The target is the tail terminator from Nocardia.

Target sequence: MNERILFPDIEEALVAYLVTELAAASDSAEVTTVVPDPRPARWVRVRRDDRRRRMDREDDQGSRGPRLILDRPRVVFECYADGGAAADLAALVRAILAGASPGYIGTVWCDFIDDAGVVSEIDPATSEPRQVITADLCVRGTVLA

Starting binder sequence: DLEIRQLRRKLREIEAKIEESRRLGDFDGYQFPTPEGFDLDTEEGQQAYRRYLQRLLRRRLAA

This is the structural model for those sequences.
Amino acid sequence: MNERILFPDIEEALVAYLVTELAAASDSAEVTTVVPDPRPARWVRVRRDDRRRRMDREDDQGSRGPRLILDRPRVVFECYADGGAAADLAALVRAILAGASPGYIGTVWCDFIDDAGVVSEIDPATSEPRQVITADLCVRGTVLA
Amino acid sequence: DLEIRQLRRKLREIEAKIEESRRLGDFDGYQFPTPEGFDLDTEEGQQAYRRYLQRLLRRRLAA
């Protein structure tokens, strides 16, 4: 069995999506996949944090059909803003994500996004407070010909 | 207005999805109804969702 499946870079697709939607909401937050240098006063880092799963068979894997064209990335959105405003930025990002499915994120059809919640954290590298959103997405891959 | 923007976007995207599914001949078999209950893995469900979004957009534009 050698089926080949292409999943576009979901991190970059989400970055582009958030840039567009934050700008439409008149928010100046920068969106990145890496830590910028220098760090902006208001920004969101998008990071995939699921190693790869989707796997296999969880047992018929119901939602799956007979092909493995579905991916379930877990994505983390780390929201930073000066002056205690990170919670407001996170709330806006959550609202944008709530409207993203069903629909395309870039070229990828996203069937649903499960918002797993928001956690207040301290960035260990800088001691800056941040609000961290975790979301589990269900997206469709493209089978390469 | 964020809601109108999102409705217009969702309409464009479901129309693109309908065209993609027809071109590929592929409705793929994964079944994830929308929270409103539309089955987007069938053409009938995709069209029903499109009509629903059109109705919502018309109402928001009239308000």

Every structure here is predicted, and every binding outcome is inferred from those models rather than measured.

The first candidate carries the substitutions E13N and F27Y. In the binder's first helix, E13 rests against target G103 and Y104 and hydrogen-bonds to the Y104 backbone, while loop residue F27 has no lasting contact. Predicted affinity is much higher, and this candidate becomes the reference, the design to build on and compare against. N13 keeps both neighbours without the hydrogen bond, Y27 stays free, and binder R5 settles against target E21. A shorter, neutral side chain may suit position 13, but neither substitution is tested alone.

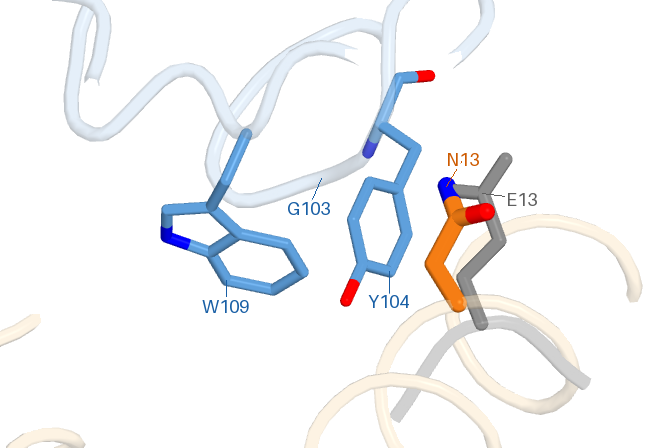
E13N beside target G103, Y104 and W109, with the old side chain gray, the new one orange and target residues blue. Here and below, any dashes link polar atoms that lie close in one sampled model; the discussion ignores those that don't recur across predictions.

Next come E20L, P33F and P35K. E20, in the first helix, hydrogen-bonds to target Y104, and neither loop proline engages the target. Predicted affinity is essentially unchanged, so the reference stays. L20 only grazes Y104 and the new loop residues find no partner, suggesting that the hydrogen bond is dispensable.

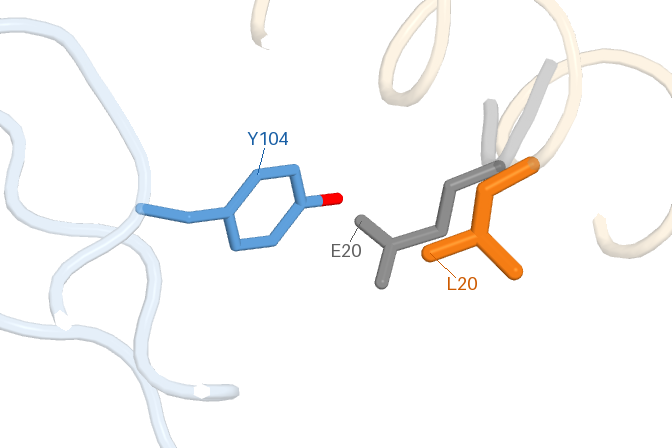
E20L beside target Y104.

D26F and Q31F put two aromatic rings in the binder's loop, where D26 brushes target R67 and Q31 has no regular partner. The modelled interaction gets stronger, and both join the reference. Neither ring holds a contact with the target, so the contacts leave the gain unexplained.

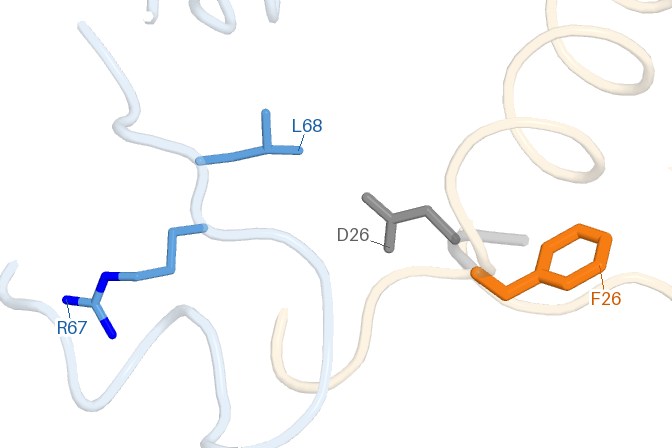
D26F near target R67 and L68.

Q6A and F32Y alter separate patches. Q6, in the first helix, hydrogen-bonds to the backbone of target A95 and lies against G99, while loop residue F32 nestles among target L70, D111, F112 and C138. Predicted affinity falls sharply. The binder shifts, A6 scarcely reaches G99, Y32 retains only F112, and binder L2 and R9 lose contacts. The missing amide, an added hydroxyl in a largely nonpolar patch, or both could be responsible.

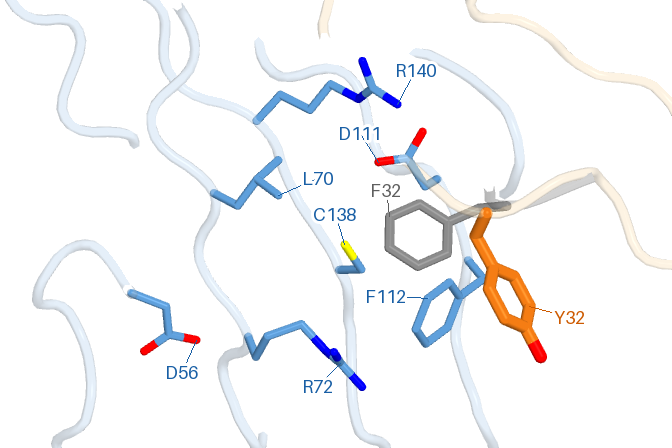
F32Y among target L70, D111, F112 and C138.

R9W and D41W exchange charges for bulky rings. From the first helix, R9 touches target Y17 and A100 and hydrogen-bonds to the backbones of G99, A100 and Y104. Loop residue D41 forms a salt bridge with target R140. This candidate is predicted to bind far worse. W9 keeps only Y17, and W41 leans on R140 without pairing with its charge. Excess bulk or the lost salt bridge are plausible causes.

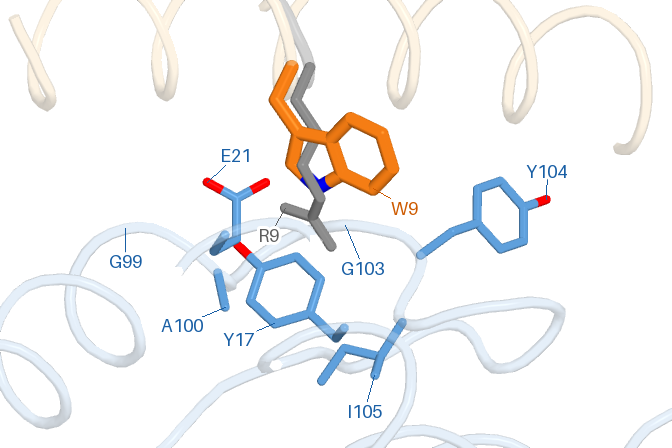
R9W with target Y17, G99, A100 and Y104.

E20L and P33F return with L24H. In the reference, E20 bonds to target Y104, P33 is free, and L24, late in the first helix, skims target V143. Predicted affinity is lower. L20 and H24 make only glancing contact with target Y104 and P66, respectively, and F33 makes none that lasts. Binder Y27 gains a hydrogen bond to the backbone of target R67, while binder F32 loses target L70 and C138. These mixed changes single out no cause.

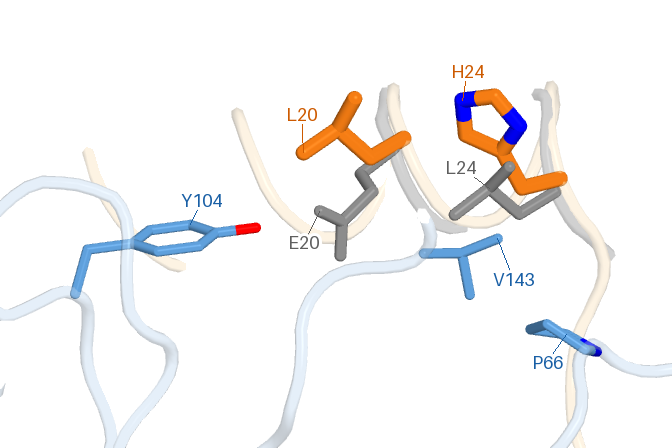
E20L and L24H with target P66, Y104 and V143.

L2Q, R5S and K10R all lie in the first helix. L2 touches target A95, R5 meets target A24 and forms a salt bridge with E21, and K10 lies over target G99 and bonds to the S101 backbone. The modelled interaction gets much weaker, and the binder can no longer be placed reliably. Removing a nonpolar contact and a charge pair together may unseat this end of the helix, though K10R could also contribute.

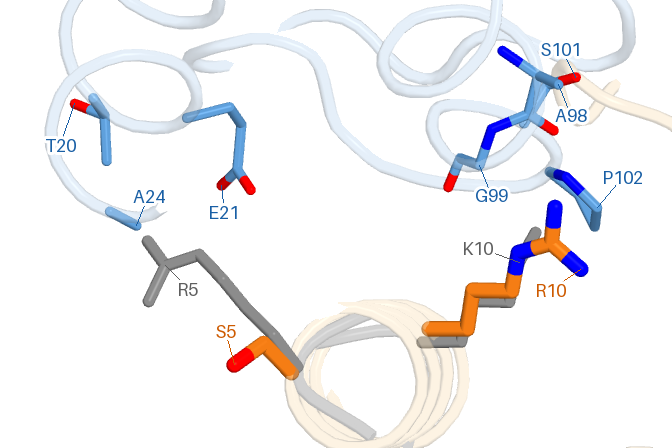
R5S and K10R, overlaid on the reference pose, near target E21, A24, G99 and S101.

Another candidate pairs R9S with A16L in the same helix. R9 holds its network of bonds to the target backbone, whereas A16 just reaches target Y104. Predicted affinity holds about level, and the reference is retained. S9 loses steady contact, L16 remains marginal, and binder Y30 leaves target L70, but binder Q6 gains a bond to the backbone of target I96. R9 thus seems less essential than its contacts imply, which points to bulk or D41W in the earlier tryptophan pair.

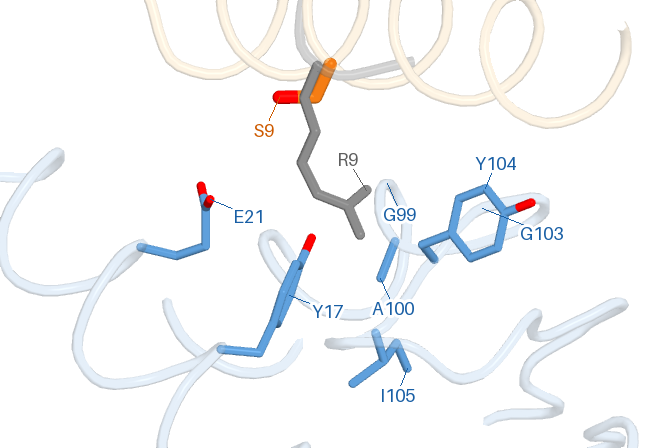
R9S with target Y17, G99, A100 and Y104.

L2F enlarges the helix residue touching target A95, and G25E adds charge at a loop position with no partner. Predicted affinity falls. F2 moves to target I96, E25 stays free, and binder F26 reaches target L68. Binder Q6 trades target A95 and G99 for a hydrogen bond to E21, against which binder R5 no longer rests. The larger ring may disturb how the start of the helix sits.

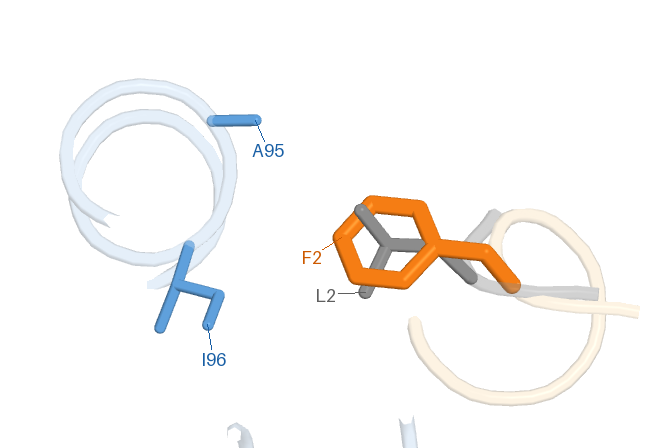
L2F beside target A95 and I96.

R5Q, N13S and D28N follow. R5 engages target E21 and A24, N13 covers target G103 and Y104, and loop residue D28 is unengaged. The candidate is predicted to bind worse. Q5 touches A24 and bonds to its backbone, S13 touches G103 and bonds to the Y104 backbone, and N28 brushes target P66 and L68. Binder R9 takes over the E21 salt bridge but releases the backbones of target G99 and A100, and binder L2 leaves target A95. The new bonds apparently do not repay this rearrangement.

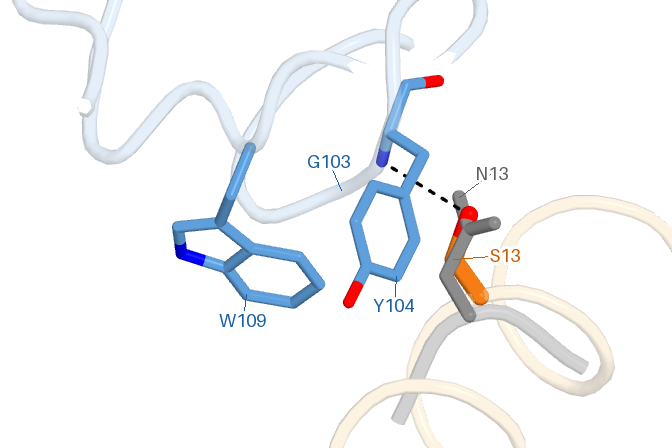
N13S with target G103, Y104 and W109.

Q6N, N13I and Y30L span helix and loop. Q6 contacts target A95 and G99, N13 contacts target G103 and Y104, and Y30 lies against target L68 and L70, bonding to the L68 backbone. Predicted affinity is far lower, with no dependable placement from which to read contacts. A shorter reach at position 6, branching at 13 or the lost ring at 30 might each matter.

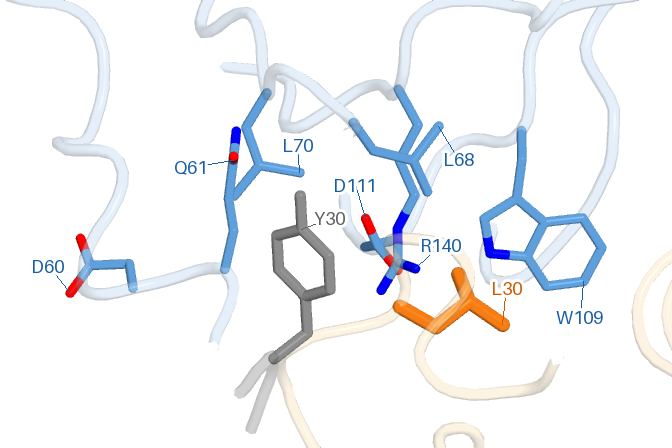
Y30L, overlaid on the reference pose, near target L68, L70 and R140.

L2E, R5A and R9I make the first helix more negative. L2 touches target A95, R5 pairs with target E21, and R9 reaches target Y17 and the nearby backbone. The modelled interaction gets far weaker, and again no trustworthy pose emerges. Removing both arginines near E21 while adding an acid probably spoils the charge match.

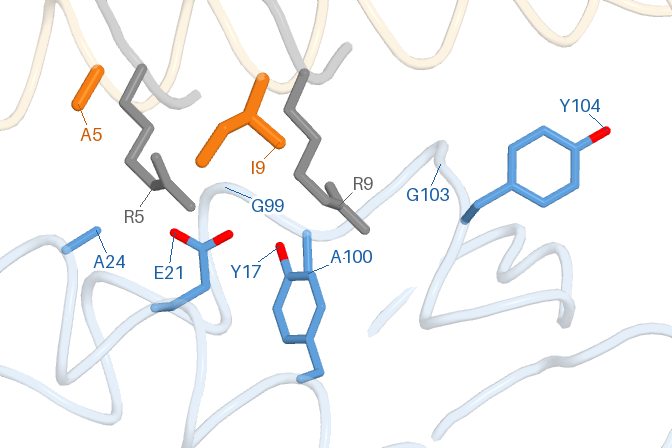
R9I and R5A with target Y17, E21, A24 and A100.

Q6F and Y30F replace residues that hydrogen-bond to the target backbone, at A95 and L68 respectively. Predicted affinity is lower. F6 lies against target I96 and G99, and F30 keeps target L68 and L70, but both bonds vanish. Binder L2 and R9 also stop resting on target A95 and A100. Nonpolar contact alone seems a poor replacement at one or both positions.

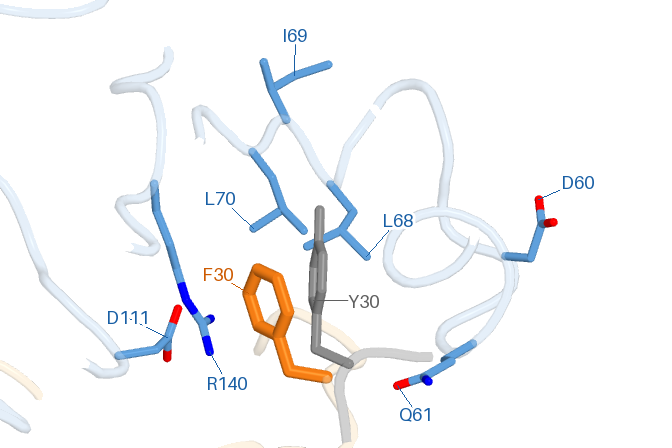
Y30F with target L68, I69 and L70.

E20S shortens the residue bonded to target Y104, and L40R puts a charge where the binder's loop meets target P102. The modelled interaction gets weaker. The pose moves, S20 hardly meets Y104, R40 finds no partner, and binder F32 leaves target L70, D111 and F112 for W109. Since an earlier candidate tolerates losing the E20 bond, the loss of leucine against the nonpolar proline ring is the likelier cause.

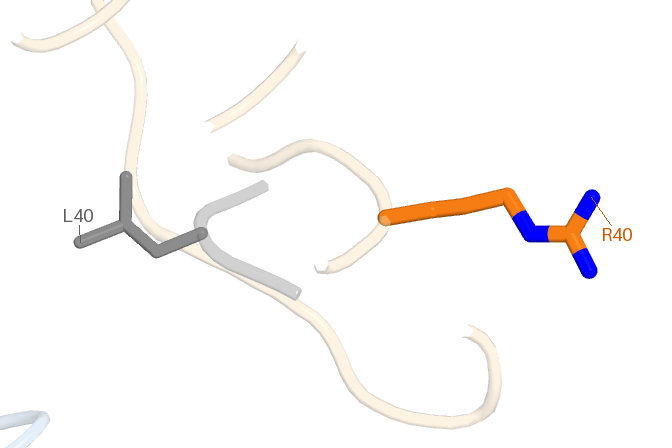
L40R, with the reference binder overlaid on the new pose and no target residue near enough to draw.

F26S and D28Q change two loop residues that lack stable target contacts. Predicted affinity falls. S26 grazes target R67, and Q28 grazes target P66 and L68. These faint contacts explain little, although the result fits the earlier gain when F26 is introduced.

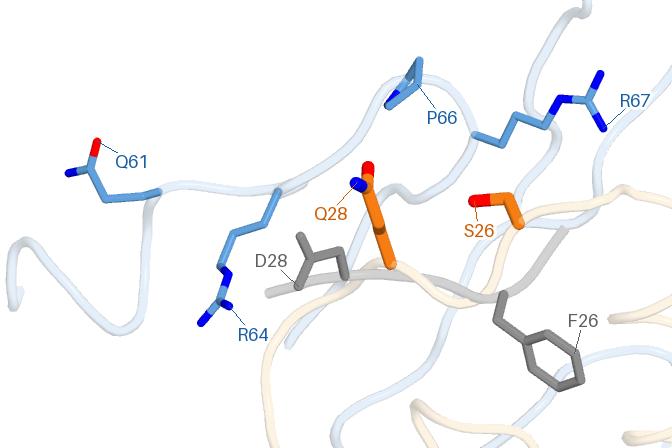
D28Q and F26S near target Q61, R64, P66 and R67.

E20L and P33F now come with D39N. E20 bonds to target Y104, while P33 and D39 are loop residues without steady partners. Predicted affinity rises, and all three substitutions are kept. L20 only skims Y104, and F33 and N39 stay free. Binder F32 loses target L70 and C138, as in the L24H candidate, so that loss alone cannot explain either outcome. The comparison suggests that D39N helps, L24H hurts, or both, for reasons the contacts do not reveal.

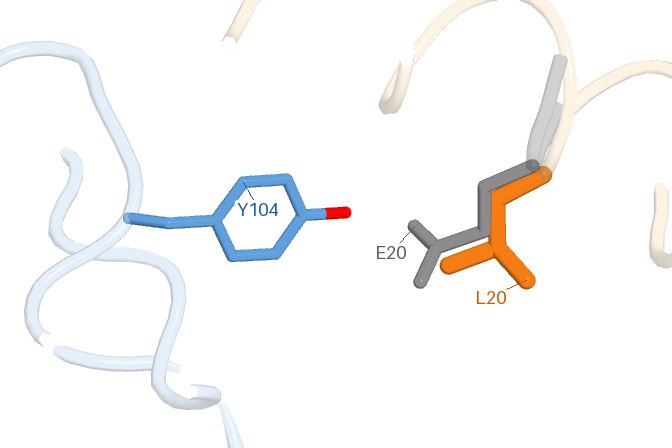
E20L next to target Y104.

This last candidate is the best overall. It carries E13N, E20L, D26F, F27Y, Q31F, P33F and D39N, has a confidently modelled interface, and is predicted to bind far better than the starting binder.

Final sequence: DLEIRQLRRKLRNIEAKIELSRRLGFYDGYFFFTPEGFNLDTEEGQQAYRRYLQRLLRRRLAA

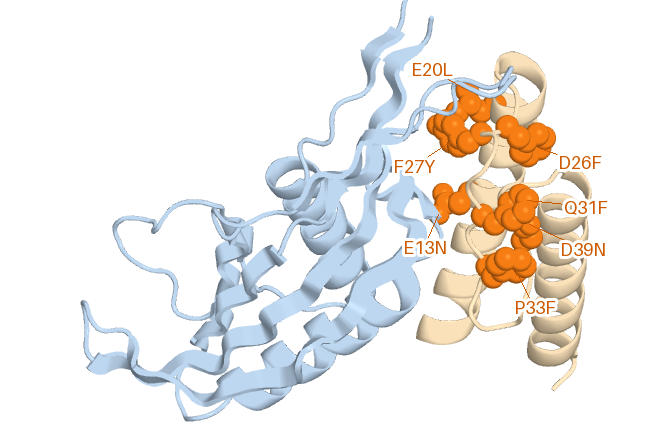
The final complex, with the target pale blue, the binder pale orange and side chains that differ from the start as orange spheres.

For this target, the predictions favor a first helix with a modest nonpolar residue at position 2, a positive charge at 5 for target E21, and glutamine at 6 to reach the target backbone. Binder K10 and a compact, neutral N13 continue that face along target G99 to Y104, while position 9 accepts arginine or, alongside A16L, serine.

Beyond that helix, they favor tyrosines at binder positions 27 and 30, which in the final model cover target P66 to L68 and L70, and phenylalanine at 32 against target P102, D111 and F112. Binder L40 and second-helix Y49 supply nonpolar surface for target P102, and an acid at binder position 41 pairs with target R140. The loop residues F26, F31, F33 and N39 accompany predicted gains without steady contacts.

The predictions argue against stripping positive charge from the start of the helix, placing large rings at 2, 6 or 9, giving up the polar groups of Q6 and Y30, or adding polarity at 32 and 40. Because the substitutions come in groups, each single-position preference remains an inference.